Scientist: The target is a Roadblock/LC7 domain-containing protein from unclassified Nitrososphaerota.

Target sequence: MLEVPKNIEPGFFCDKSILEHGIEFIGLINKRGRMEGAIFNNDINLTGERKEMYMMELRLQSSMQSDFDSELGPVSYNVTERGKSKFVSILNFPYIVLAIMKKSKDHIAVIGKIKTALRNFQNFNQESTVQKSGQV

Starting minibinder: SAFEKVVELAFKKNLSPEDHKDLLEEIQKISKEELKEVLRLLIENSPPDQRDLYEQGLRIAKKTKDPKTLKQLKKLAAMLVIDFSKNNN

Computed backbone of the complex, before any changes:
């Protein structure tokens, strides 16, 4: 609950091996509707203002869904199947993790890998002062 | 006017399902300049820490010239109005 990553982009995405689980794109969207960082083999097929509008839409969707949390419990994730791919948004307040994968991939298994990576990142990132500078 | 209706709904407490329908319909009727003014009103009437999405919307509204993108932005702006009403009314 009090664990909010400060600089998710460098810490969370240092290990591109997450992409080996069939993830074509993974990125973090903050509470302001902005993408703080992403790694990918194939970038999301949206540019400029269209990309910004899409990220705003995901944040607003999450906000609207939370209206029913007291009755139905919080949303864990959303899956949207599109023509060639699945778009998964994992709700991990204050962030939304957007992951894009081929339709053939098991999104349940992929979501599990992402959640494990998030937990490892949060535990690892508690030392915010020296981690990156020790790389020399 | 459509602009006046959108503004009225932005400041109305507890939007009904009918209000949602009215908002989605009316916001498509307003001009680009009126859309920018709606977004400015949301910004001016929000605490600083709640303005980022509204400011993003305004920035996009100022830049976009494509009618298809503008139509989609107006739809998104309706969601911003709903968000504003929920947070500030």
């Amino acid at each position: 609950m009090l664990e909010v990553p400060k600089n998710i982009e460098p810490g969370f995405f240092c290990d591109k091996s997450i992409l080996e689980h069939g993830i074509e794109f993974i990125g973090l969207i903050n509470k302001r509707g902005r993408m703080e960082g992403a790694i990918f083999n194939n970038d999301i097929n949206l540019t400029g203002e269209r990309k910004e509008m899409y990220m705003m839409e995901l944040r607003l969707q999450s906000s609207m869904q939370s209206d029913f949390d007291s009755e139905l419990g919080p949303v864990s994730y959303n899956v949207t199947e599109r023509g060639k791919s699945k778009f998964v948004s994992i709700l991990n307040f204050p962030y939304i993790v957007l992951a894009i994968m081929k339709k053939s991939k098991d999104h349940i298994a992929v979501i599990g890998k992402i959640k494990t990576a998030l937990r490892n990142f949060q535990n690892f990132n508690q030392e915010s002062t020296v981690q990156k500078s020790g790389q020399v | 006017s459509a602009f006046e209706k959108v503004v009225e709904l932005a400041f109305k407490k507890n939007l009904s399902p009918e209000d949602h329908k009215d908002l989605l319909e009316e916001i498509q009727k307003i001009s680009k300049e009126e859309l920018k003014e709606v977004l400015r009103l949301l910004i001016e009437n929000s605490p600083p820490d709640q303005r980022d999405l509204y400011e993003q919307g305004l920035r996009i509204a100022k830049k976009t010239k494509d009618p298809k993108t503008l139509k989609q932005l107006k739809k998104l702006a309706a969601m911003l109005v709903i968000d504003f009403s929920k947070n500030n009314n």

Colleague: All structures and binding effects here are model predictions, so experiments might show something different.

Scientist: What does T64->V do to the binder?

Colleague: It is expected to make a stronger binder, and becomes the baseline. T64, in a loop, hydrogen-bonds to target E49, which valine only grazes. Meanwhile binder I60 and K63 reach target E52, and binder L73 meets target M53. That packing and K63's new salt bridge may outweigh the lost bond.

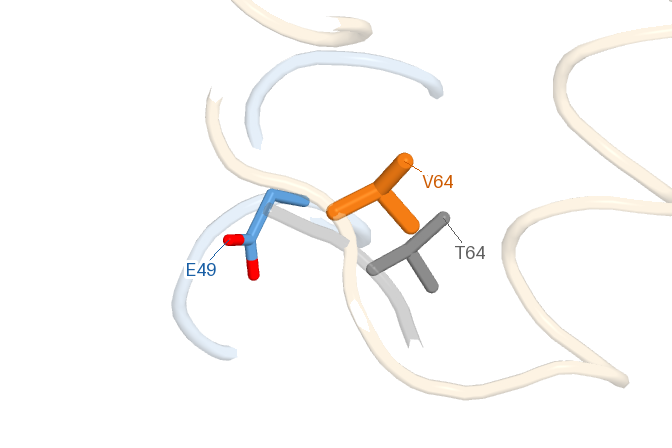
T64->V beside target E49, with the old side chain gray, the new one orange and target residues blue. Throughout, dashed lines are the polar contacts of just the one model drawn; the text goes by what most predictions agree on, which may be fewer bonds.

Scientist: And H20->K, in helix 2?

Colleague: Predicted binding is about the same, so the baseline stays. Neither side chain makes lasting contact with the target.

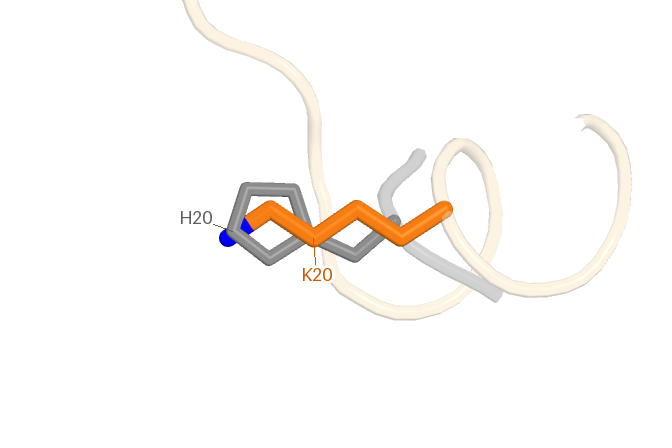
H20->K, with no target residue near enough to draw.

Scientist: What about E55->H/I60->R, in helix 4?

Colleague: Expect a much weaker binder. E55 has no stable contact, whereas I60 rests against target E49, E52 and M53. The variant yields no reliable bound structure. Arginine may fit isoleucine's space poorly despite the nearby acids, but the mutations aren't separated.

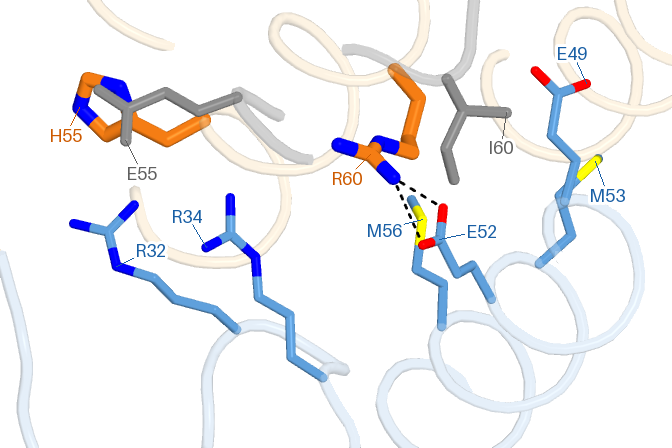
E55->H/I60->R with target R32, R34, E49, E52, M53 and M56.

Scientist: How does Q56->N/L73->A fare?

Colleague: This is expected to be a stronger binder and is carried forward. The shorter asparagine keeps glutamine's packing against target R34 and M56, and adds a hydrogen bond to the backbone of target R32. In helix 5, A73 still touches target M53. The backbone bond is a plausible reason, though either mutation could contribute.

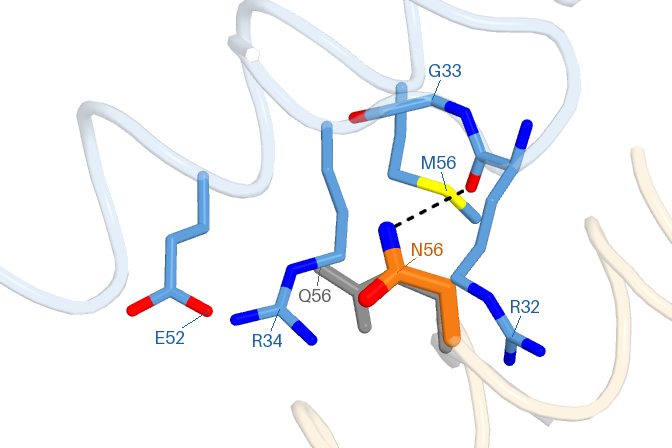
Q56->N with target R32, G33, R34, E52 and M56.

Scientist: What happens with N56->L/G57->L?

Colleague: A far weaker binder is expected, with no dependable placement on the target. Leucine's side chain cannot make N56's hydrogen bond, and G57 lies just beside target M56, where extra bulk may not fit.

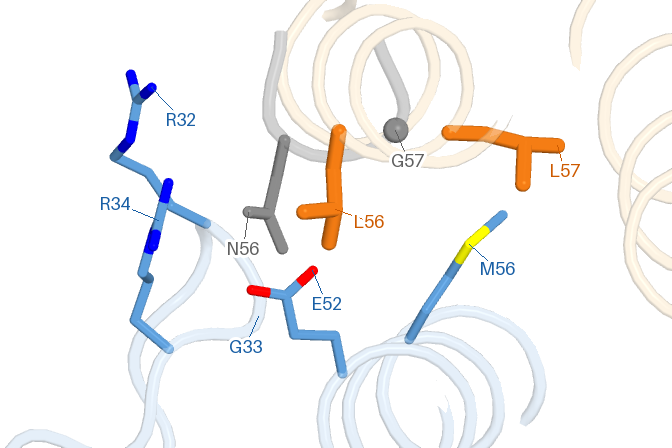
N56->L/G57->L with target R32, G33, R34, E52 and M56.

Scientist: And M79->W/D83->W, in helix 5?

Colleague: That variant is expected to be a weaker binder. Both tryptophans keep contact with target L60 and reach target M64, but D83's hydrogen bond to target S63 disappears. The added hydrophobic surface apparently doesn't compensate.

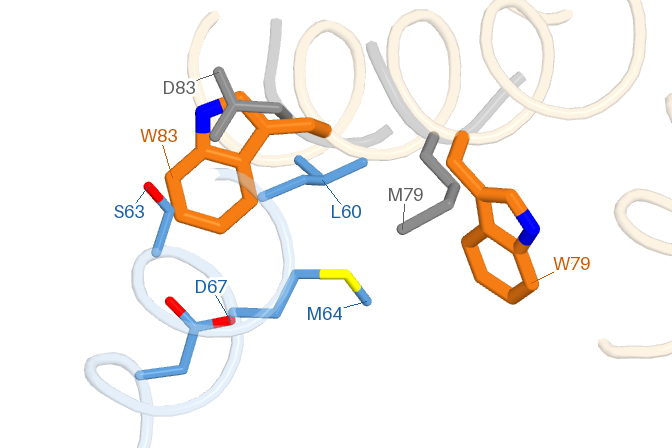
M79->W/D83->W with target L60, S63, M64 and D67.

Scientist: What comes of E55->Y/K63->Q?

Colleague: The prediction is a weaker binder. In this baseline, E55 forms a salt bridge with target R32, and K63 with target E52. Tyrosine makes no lasting contact, and glutamine merely brushes target E49 and E52. Losing that charge pairing is a likely cause.

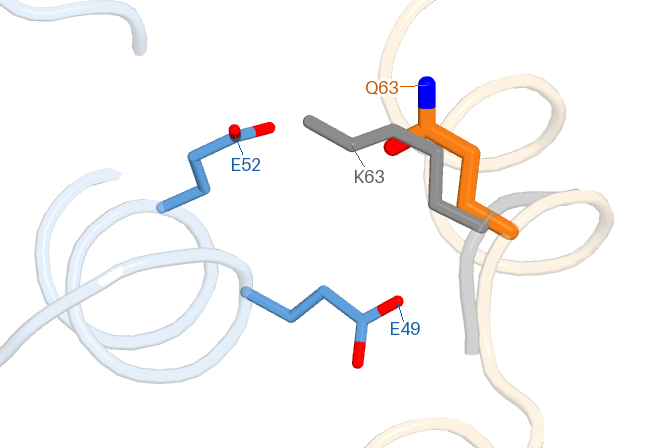
K63->Q with target E49 and E52.

Scientist: How about D52->Y, in helix 4?

Colleague: It is expected to bind about equally well, and isn't kept. Aspartate forms salt bridges with target K31 and R32. Tyrosine only packs against them, while binder L53 regains contact with R32. Packing may be standing in for charge.

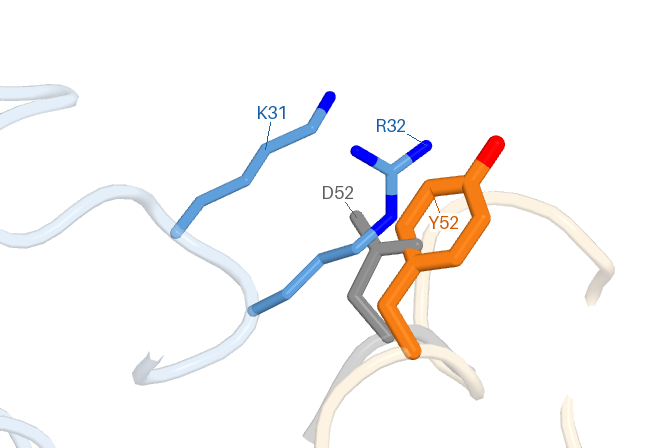
D52->Y with target K31 and R32.

Scientist: And D52->E/T69->D?

Colleague: Together they are expected to give a stronger binder, our new baseline. Binder E52 keeps the salt bridge to target R32 but lets go of K31. In helix 5, T69 hardly touches the target, whereas D69 packs against target R50, albeit near the like-charged E49. An acid may suit that arginine, but neither mutation can be credited alone.

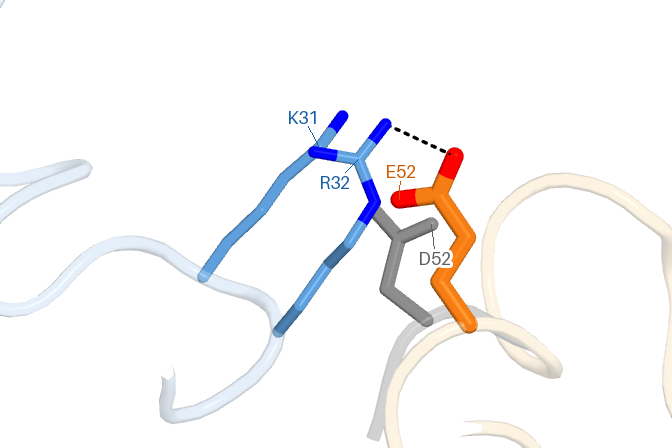
D52->E with target K31 and R32.

Scientist: What does L53->R do, in helix 4?

Colleague: It is expected to leave a much weaker binder. Leucine packs against target R32 and M56. Arginine gains a hydrogen bond to the backbone of target K31, but loses M56 and brings positive charge close to target R59. Repulsion and lost hydrophobic contact probably both hurt.

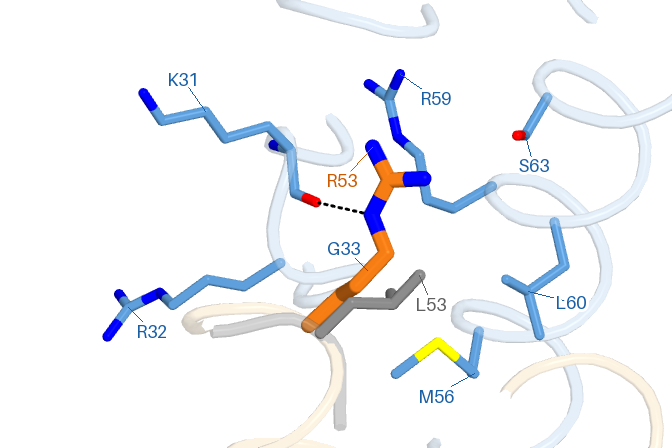
L53->R with target K31, R32, G33, M56, R59 and L60.

Scientist: And L53->A?

Colleague: This too is expected to be a far weaker binder, and no convincing complex emerges. Alanine adds no charge, which suggests that leucine's packing against target R32 and M56 matters in itself.

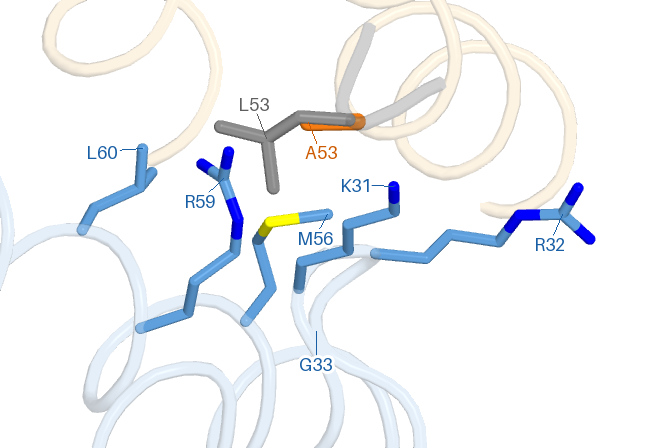
L53->A with target K31, R32, G33, M56, R59 and L60.

Scientist: What about E52->H/R59->M on the binder?

Colleague: Expect a weaker binder. H52 still touches target R32, but without the salt bridge. M59 removes a like-charge approach to target R34, yet also gives up binder R59's salt bridge to target E52. Since tyrosine was tolerated at binder position 52, the loss at 59 may matter more, though that isn't isolated.

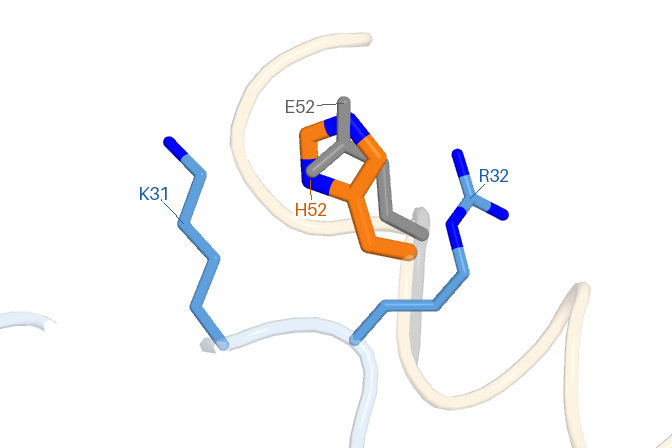
E52->H with target K31 and R32.

Scientist: How does L35->V/L80->H turn out?

Colleague: It is expected to be a stronger binder and takes over as the baseline. Position 35, in helix 3, stays off the target. In helix 5, H80 packs against target M56 and L60 as leucine does. Elsewhere, binder K75 and L76 engage target E57, and binder D69 reaches target M53. Helix 5 may sit better, but the mutated residues' own contacts don't explain the gain.

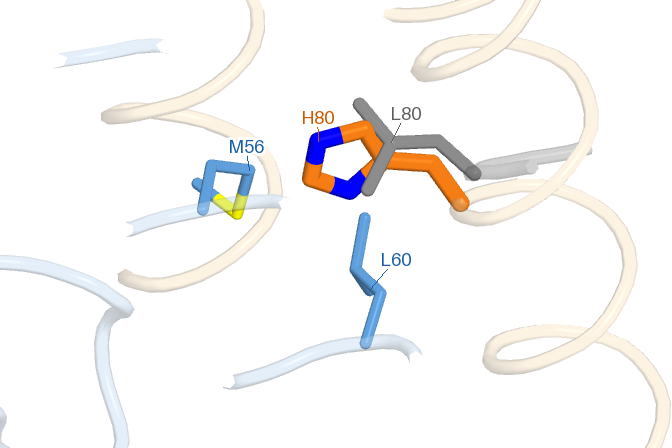
L80->H with target M56 and L60.

Scientist: And K86->N, in helix 5?

Colleague: A weaker binder is expected. Lysine hydrogen-bonds to target S66 and the backbone of S63, and forms a salt bridge with target D67. The shorter, neutral asparagine manages only a hydrogen bond to D67, and binder K75 loses its bridge to target E57. Both reach and charge seem useful here.

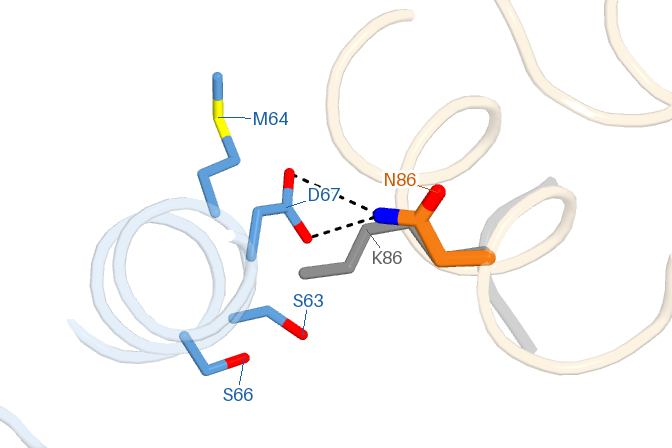
K86->N with target S63, M64, S66 and D67.

Scientist: What happens with N56->S/G57->S?

Colleague: The variant is expected to be a much weaker binder. S56 loses asparagine's hydrogen bonds to target R34 and the R32 backbone, while S57, like glycine, only skims target M56. Serine may be too short at 56. However, both this pair and the leucine pair also replace G57, so the glycine could matter too.

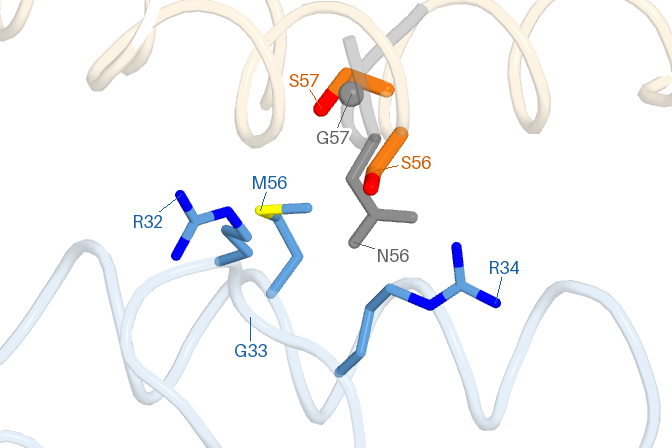
N56->S/G57->S with target R32, G33, R34 and M56.

Scientist: And L53->F/K63->Y?

Colleague: Here the prediction is a far weaker binder. F53 keeps leucine's contacts and adds target L60, but binder N56 and L76 lose their packing on target M56. Y63 gives up the salt bridge to target E52. The ring at 53 may displace its neighbours, though the lost lysine could also be responsible.

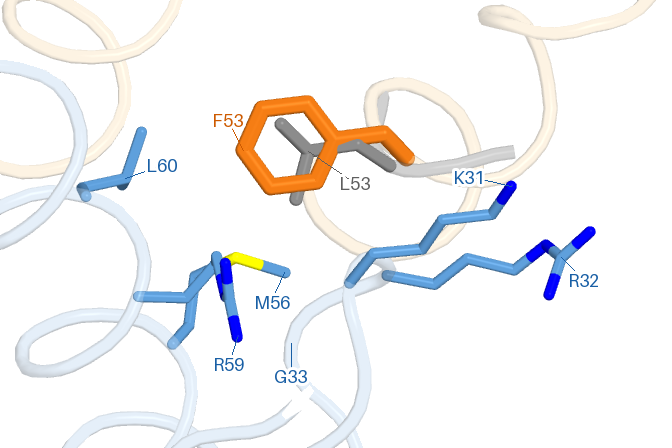
L53->F with target K31, R32, G33, M56, R59 and L60.

Scientist: Which design is best overall?

Colleague: The baseline carrying L35->V/D52->E/Q56->N/T64->V/T69->D/L73->A/L80->H. It is expected to be a much stronger binder than the start, with a confidently predicted interface.

Final sequence: SAFEKVVELAFKKNLSPEDHKDLLEEIQKISKEEVKEVLRLLIENSPPDQRELYENGLRIAKKVKDPKDLKQAKKLAAMHVIDFSKNNN

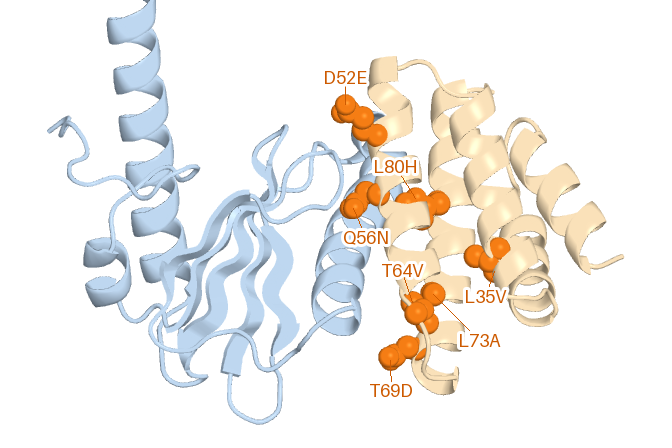
The final complex, with the target pale blue, the binder pale orange and side chains that differ from the start as orange spheres.

Scientist: So what does this target want from a binder?

Colleague: The predictions favor helices 4 and 5 covering target M53, M56, L60 and M64, using binder L53, I60, L76, M79, H80 and I82. The clearest preference is a medium-sized hydrophobic residue, leucine, at 53. Next to it, they favor asparagine at 56, bonding to the target's R32 to R34 loop, with glycine retained at 57.

Around that core, they favor complementary charge and hydrogen bonds. Binder E52 pairs with target R32, and binder D69 with target R50. Binder R59 and K63 meet target E52, binder K75 meets target E57, and binder D83 bonds to target S63. A long, positive side chain at 86 reaches target D67.

They disfavor shrinking L53 or making it positive, and shortening and neutralizing K86. On the evidence of paired mutations only, also avoid replacing N56 and G57, putting arginine at 60, removing the positive charge at 59 or 63, and placing large rings at 53, 79 or 83.